The target is a ribbon-helix-helix domain protein from Tissierellia, the antitoxin component of a toxin-antitoxin system.

Target sequence: MIEKLFNEIELALQNKISMPIHVFALYVQDYLCDNYDEMYKENAEVTEFLNEDLPEITDIAEYMNDELNNKFLKELKIEYDKAKELYYK

Starting minibinder sequence: SKKEEREALKFLKDSLAEAKETLKKLKAAKAKRKNPPIKAAMQFYQGRLEEWIAKAEILKGSDVSAKFKIILAGNLVRAIDKSRAVIAQ

In silico complex, binder last:
């Protein structure tokens, strides 16, 4: 479950997703909630790390607001890189 | 712990009640709003708030962890805050 989320984030950061960025932010919020138990079982440390900050980071994104959606992507990149380092250590 | 479970459930139920009240206010505000871009944003955040209310209604009575209930309640609070912001516009 965690690597699948990472692959989706990677596509979003490469501008390769078919949905608007603010919709993708909501997808991430839903993914973290819907898959919490499976992600925790896979890697508790990474799951807790993601759930600590990522919901607030996704909340930066807003309906049809390019400035905030770009800020969301910048913050997402930083958090994603840290999460990958924890996951693959 | 039993205390952690009670507190998490209370937070979820309180957040859900507040979300339902916010939804009523958002619908009323949307019905009176004339400005098309603001009305479209209200419609978007109404849909988001409705999605989280529906998810929380299903899961509040299920055997999910205290941590999961806190995640649900946090997402409700974020949807409430977005809805209140657009009402104020």
């Amino acid at each position: 479950m965690i690597e699948k989320l990472f692959n989706e984030i990677e596509l979003a950061l490469q501008n390769k997703i078919s949905m608007p960025i603010h919709v993708f932010a909501l997808y991430v919020q839903d993914y973290l909630c819907d898959n919490y138990d499976e992600m925790y079982k896979e890697n508790a440390e990474v799951t807790e790390f993601l759930n600590e900050d990522l919901p607030e980071i996704t909340d930066i994104a807003e309906y049809m607001n390019d400035e905030l959606n770009n800020k969301f992507l910048k913050e997402l990149k930083i958090e994603y890189d840290k999460a990958k380092e924890l996951y693959y250590k | 712990s039993k205390k952690e479970e009670r507190e998490a459930l209370k937070f979820l139920k309180d957040s859900l009640a507040e979300a339902k009240e916010t939804l009523k206010k958002l619908k009323a505000a949307k019905a009176k709003r004339k400005n098309p871009p603001i009305k479209a944003a209200m419609q978007f955040y109404q849909g988001r708030l409705e999605e989280w209310i529906a998810k929380a209604e299903i899961l509040k009575g299920s055997d999910v962890s205290a941590k999961f209930k806190i995640i649900l309640a946090g997402n409700l609070v974020r949807a409430i805050d977005k809805s209140r912001a657009v009402i104020a516009q």

Every structure and binding outcome described here comes from computational prediction rather than measurement.

## Design 1: F68M

For F68M, the predicted effect on binding is strongly favorable. In the starting design, Phe68 on the binder's third helix rests against the target's Cys33 and Tyr36. Methionine keeps the contact with Tyr36, leaves Cys33, and reaches the target's Asp34 and Asp37. Nearby, the binder's loop residue Ser65 gains a hydrogen bond to that same Asp37.

Both side chains are nonpolar, but phenylalanine carries a rigid ring, while methionine is slender and flexible. It may be that methionine follows this stretch of target helix more closely and lets the neighboring binder loop settle against it. The swap is carried forward.

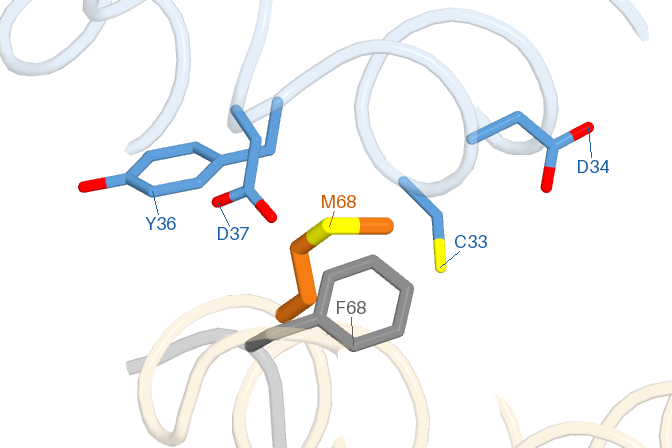
The F68M swap, with the old side chain in gray, the new one in orange, and the target's Cys33, Asp34, Tyr36 and Asp37 in blue. The close-ups each come from a single predicted structure, whose polar contacts are dashed; the text follows the consensus of the predictions, so the two can differ.

## Design 2: R48K

The R48K variant shows essentially unchanged predicted binding compared with the best design so far. Arg48, on the binder's second helix, lies against the target's Leu26 and hydrogen bonds to its Gln29. Lysine keeps the Leu26 contact but loses the hydrogen bond. Elsewhere, binder Ile71 picks up target Asn51, binder Lys67 loses its salt bridge to target Glu48, and binder Met68 comes away from target Tyr36.

Lysine preserves the positive charge and a long aliphatic stem, which may be most of what this position needs. With nothing gained overall, Arg48 stays.

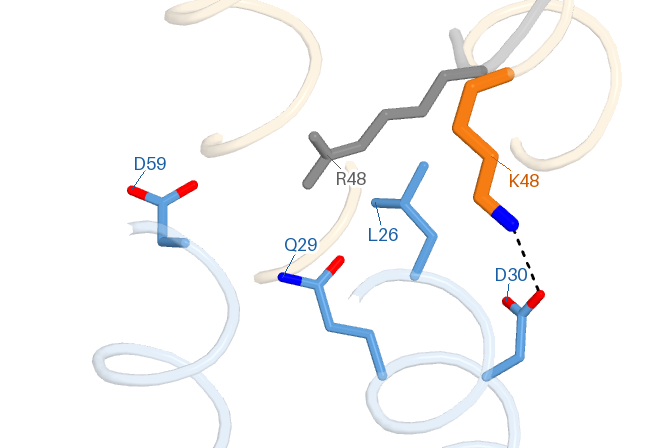
The R48K swap beside the target's Leu26, Gln29, Asp30 and Asp59.

## Design 3: K82M

K82M is predicted to make the binder hold the target far less well. Lys82, on the binder's third helix, lies along the target's Asp59 and Glu62 and forms salt bridges with them. It also hydrogen bonds to the target backbone at Asp59 and Ala61. Methionine only grazes Asp59 and Ala61. The binder's Arg78 gains a salt bridge to Asp59, while its Ala40 loses contact with target Tyr63.

Methionine has much of lysine's reach but no charged, hydrogen-bonding tip. The lost polar contacts may contribute, although one swap cannot separate their value from a poor fit of the replacement. Lys82 is kept.

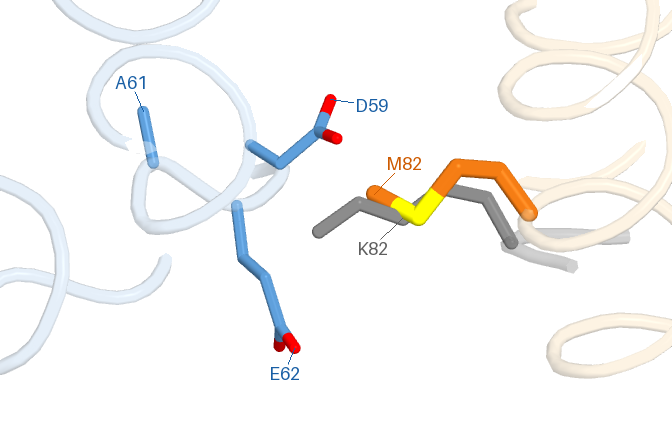
The K82M swap with the target's Asp59, Ala61 and Glu62.

## Design 4: D81R

With D81R, the binder is predicted to outperform the best design so far. Asp81, on the binder's third helix, has no lasting contact with the target. Arginine in its place forms salt bridges with the target's Glu56 and Asp59.

The likely explanation is charge complementarity: a short, negative side chain near an acidic patch gives way to a long, positive one that can reach it. A position with no contacts can still lie within range of the target, given a suitable side chain. D81R is carried forward alongside F68M.

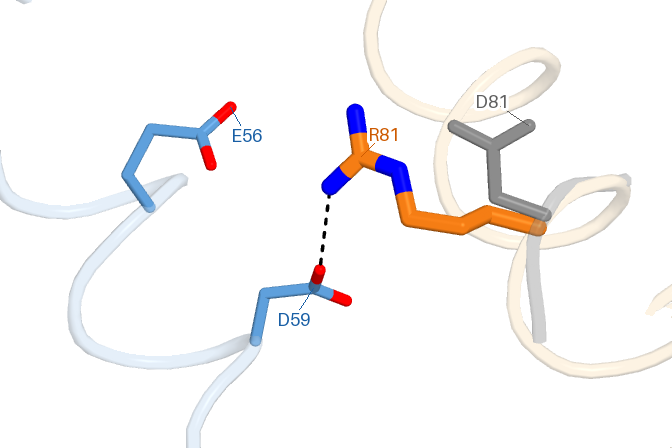
The D81R swap with the target's Glu56 and Asp59.

## Design 5: R81L

For R81L, the computed verdict on binding is unfavorable. The binder's new Arg81 pairs with the target's Glu56 and Asp59, whereas leucine makes no persistent contact with the target.

Leucine, like arginine, avoids the negative charge of the original aspartate. Its poorer showing suggests that arginine adds something of its own, beyond removing an acid from an acidic neighborhood. Arg81 remains.

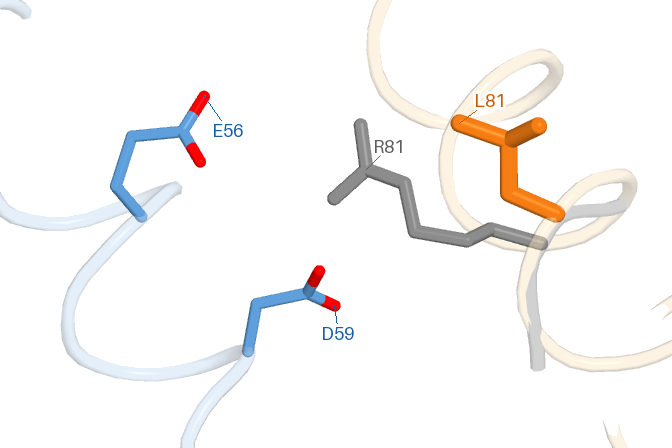
The R81L swap near the target's Glu56 and Asp59.

## Design 6: R81Y

The R81Y variant shows poorer predicted binding than the best design so far. Again the salt bridges from binder position 81 to the target's Glu56 and Asp59 disappear, and tyrosine finds no stable partner in their place.

Tyrosine is long and its hydroxyl can donate a hydrogen bond to a carboxylate, yet neither property is put to use here. Taken together, aspartate, leucine, tyrosine and arginine suggest that this position benefits from reach combined with positive charge. The design keeps Arg81.

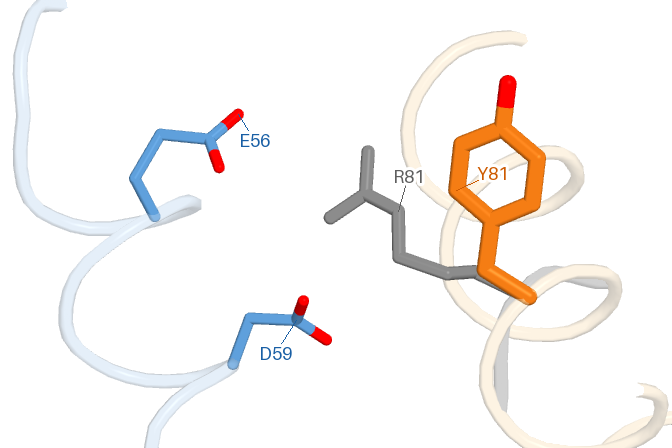
The R81Y swap alongside the target's Glu56 and Asp59.

## Design 7: N75Q

N75Q makes the binder's modelled binding much worse. Asn75, on the binder's third helix, sits against the target's Gln29, and glutamine does the same. The only other change is a new hydrogen bond, involving the backbone, between binder Ser65 and target Asp37.

These contacts do not explain so large a drop. Glutamine carries the same amide one methylene farther out, so the site may be sensitive to length, but that is a guess. A swap that looks conservative on paper need not behave that way at an interface. Asn75 stays.

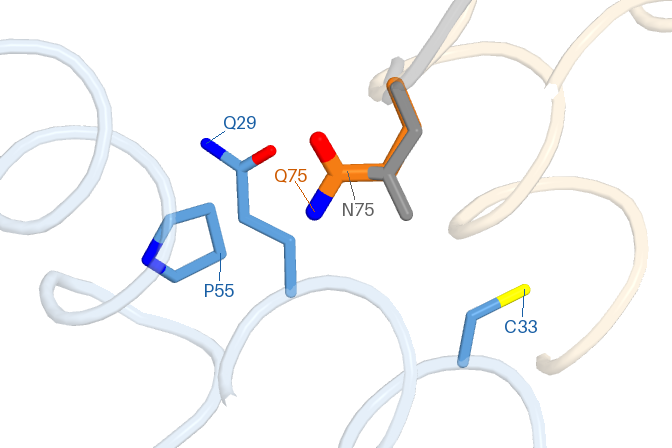
The N75Q swap among the target's Gln29, Cys33 and Pro55.

## Design 8: Y45M

With Y45M, predicted binding falls far short of the best design so far. Tyr45, on the binder's second helix, presses against the target's loop residue Tyr63 and hydrogen bonds to its backbone. Methionine keeps no regular contact with the target, and the salt bridge between binder Lys82 and target Glu62 is lost too.

Tyrosine offers a broad ring for packing and a hydroxyl for hydrogen bonding, and methionine has neither. The accompanying loss at Glu62 suggests that Tyr45 also helps position the binder against this whole loop. The swap is dropped.

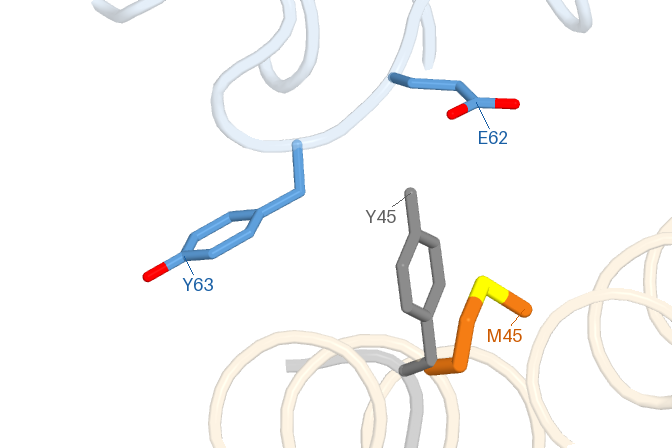
The Y45M swap with the target's Glu62 and Tyr63.

## Design 9: K82I

The binding prediction for K82I is strongly unfavorable. In the best design so far, the binder's Lys82 rests on target Asp59, hydrogen bonds to the target backbone at Asp59 and Ala61, and forms a salt bridge with target Glu62. Isoleucine maintains none of these contacts, and a new one between binder Ile71 and target Asn51 does not compensate.

Isoleucine is shorter than lysine and branches right next to the backbone. Like methionine before it, it seems to give up lysine's interactions without finding useful packing in return. Lys82 is retained.

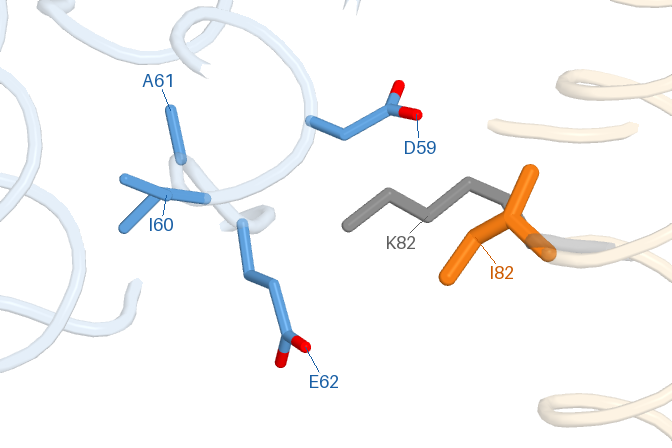
The K82I swap beside the target's Asp59, Ile60, Ala61 and Glu62.

## Design 10: R78L

The R78L variant shows much poorer computed binding. Arg78, on the binder's third helix, lies across the target's Pro55 and Asp59 and forms a salt bridge with its Glu56. Leucine still touches Pro55 and Asp59 but cannot make the salt bridge. Binder Ile71 again gains a contact with target Asn51.

Because the packing partners survive while the charge pairing goes, the positive guanidinium group is probably the important part of Arg78. This agrees with the preference at binder position 81, which faces the same acidic patch. Arg78 stays.

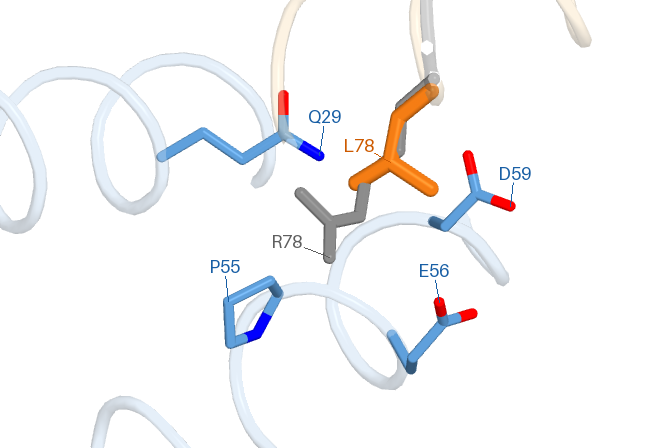
The R78L swap with the target's Gln29, Pro55, Glu56 and Asp59.

## Design 11: A41I

A41I is expected to make the design bind the target less well. Ala41, on the binder's second helix, touches the target's Tyr63, and so does isoleucine. Binder Ser65 also gains a backbone hydrogen bond with target Asp37.

No contact is lost, so the cause is not evident. One possibility is that alanine's small methyl group lets Tyr63 approach the helix closely, while a bulky, branched side chain crowds it. Ala41 is kept.

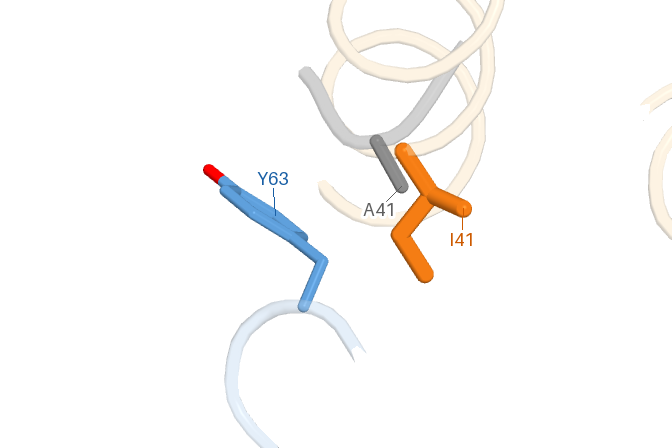
The A41I swap next to the target's Tyr63.

## Design 12: W52L

With W52L, the binder is predicted to outperform the best design so far by a wide margin. Trp52, on the binder's second helix, leans on the target's Asp30 and Cys33, whereas leucine merely brushes Asp30. Meanwhile, the binder's Asn75 gains a hydrogen bond to the backbone of target Gln29.

The swapped residue touches the target less, yet the design improves. A reasonable inference is that the large indole ring gets in the way, and that leucine leaves room for Asn75 to seat better. This is why the neighbors of a swap deserve as much attention as the swap itself. W52L is carried forward with F68M and D81R.

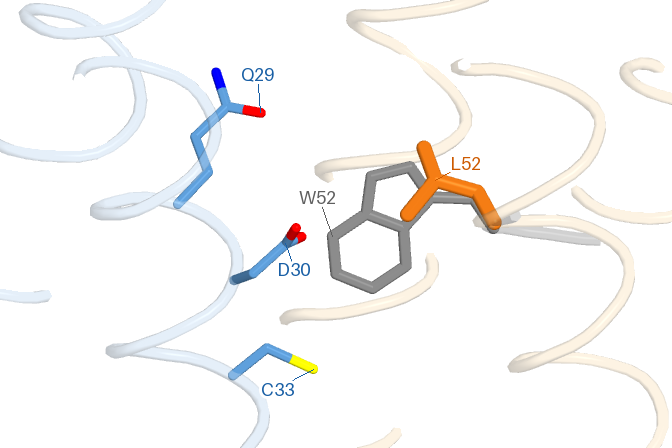
The W52L swap with the target's Gln29, Asp30 and Cys33.

## Design 13: F44Y

For F44Y, the predicted effect on binding is neutral. Phe44, on the binder's second helix, nestles among the target's His22, Val23, Leu26 and Tyr63. Tyrosine keeps all of this packing and adds a hydrogen bond to the backbone of His22. Elsewhere, binder Arg81 loses its salt bridge to target Asp59.

The shared aromatic ring probably does the main work. The gain and loss may cancel, and a new hydrogen bond often yields little anyway, because its partners must first give up bonds to water. Phe44 remains.

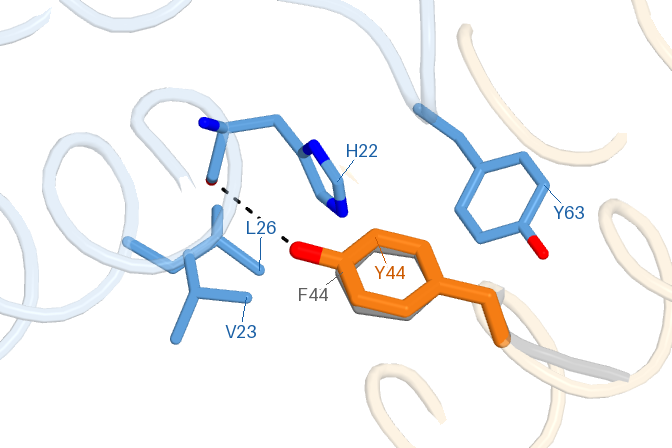
The F44Y swap among the target's His22, Val23, Leu26 and Tyr63.

## Design 14: L72F

The L72F variant shows about the same modelled binding as the best design so far. Leu72, on the binder's third helix, contacts the target's Cys33, as does phenylalanine. Around it, the binder loses the salt bridge from Lys55 to target Asp30, the hydrogen bond from Ser65 to target Asp37, and the packing of Met68 against target Asp34.

Either hydrophobic side chain appears able to cover Cys33. The larger ring finds no new partner, and the surrounding losses carry no clear net cost. Leu72 stays.

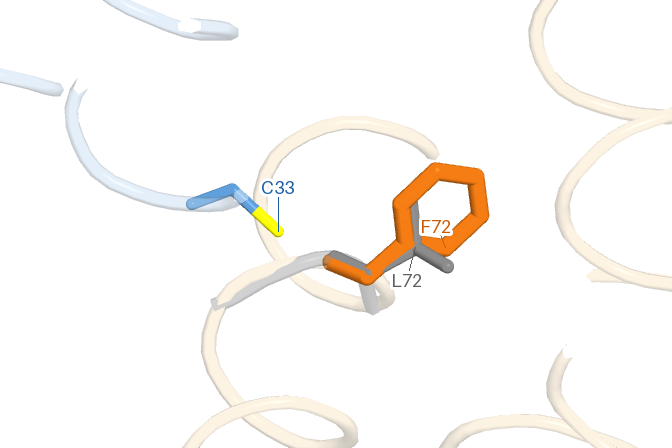
The L72F swap beside the target's Cys33.

## Design 15: K82L

K82L is predicted to make little difference to how the design binds. The binder gives up Lys82's salt bridges to target Asp59 and Glu62, its packing on Asp59, and its hydrogen bonds to the target backbone. Leucine instead settles against Glu62. Binder Arg81 gains a hydrogen bond to the backbone of Asp59, and binder Ile71 meets target Asn51. The binder's Lys55 and Met68 lose their contacts with the target's Asp30 and Tyr36, respectively.

Methionine and isoleucine are very costly here, but leucine shows that the charge is not indispensable. Its packing, together with Arg81 taking over a backbone hydrogen bond, may compensate. The comparison is imperfect, since both earlier variants lack W52L and the methionine variant also lacks D81R. Lys82 is kept.

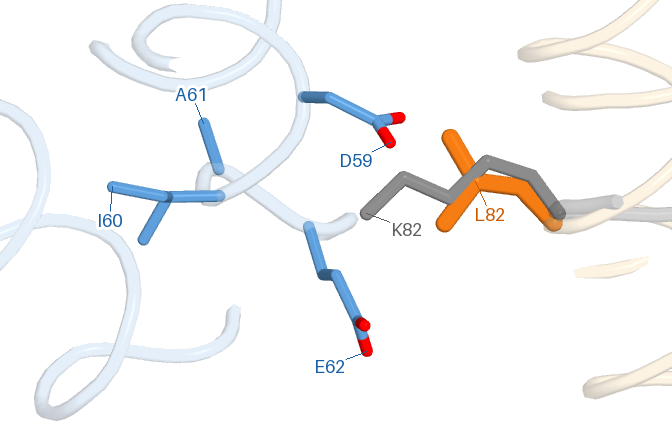
The K82L swap with the target's Asp59, Ile60, Ala61 and Glu62.

## Design 16: K67Y

With K67Y, the binder is predicted to perform much like the best design so far. Lys67, on the binder's third helix, lies against the target's Tyr36 and forms a salt bridge with its Glu48. Tyrosine keeps only the Tyr36 contact.

The same salt bridge also disappears without a clear penalty in the R48K design, which suggests that it contributes little. The swap is not carried forward.

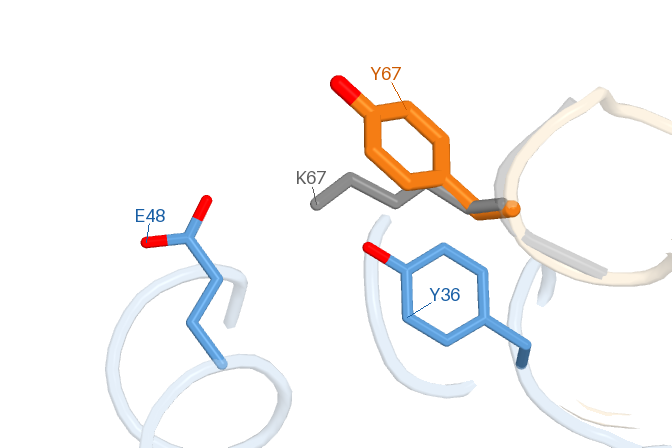
The K67Y swap with the target's Tyr36 and Glu48.

## The best design

The best design overall is design 12, which combines F68M, D81R and W52L. It is predicted to bind far better than the starting design, and its interface is modelled with confidence.

Final sequence: SKKEEREALKFLKDSLAEAKETLKKLKAAKAKRKNPPIKAAMQFYQGRLEELIAKAEILKGSDVSAKMKIILAGNLVRAIRKSRAVIAQ

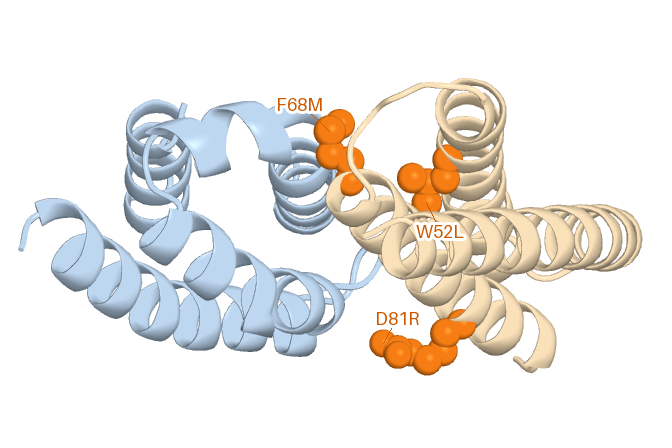
The whole final complex, with the target in pale blue, the binder in pale orange, and the side chains changed by W52L, F68M and D81R as orange spheres.

## What this target wants from a binder

The predictions favor long, positive side chains facing the target's acidic Glu56, Asp59 and Glu62, supplied by the binder's Arg78, Arg81 and Lys82. Uncharged replacements there are generally best avoided. The exception is leucine at position 82, which is tolerated in a binder that already has Arg81 and Leu52.

Around the target's Tyr63, the predictions favor tyrosine at binder position 45, for its packing and backbone hydrogen bond, and a small alanine at position 41. Binder position 44 takes either phenylalanine or tyrosine to cover the target's His22, Val23, Leu26 and Tyr63.

Along the target helix from Gln29 to Asp37, moderate size is preferred: the binder does much better with leucine than tryptophan at 52, methionine than phenylalanine at 68, and asparagine than glutamine at 75. Binder positions 48, 67 and 72 are more forgiving, each accepting a replacement that preserves its packing against the target. Overall, the predictions favor keeping positive charge over the acidic patch, preserving the binder's Tyr45, and avoiding extra bulk at its positions 41, 52, 68 and 75.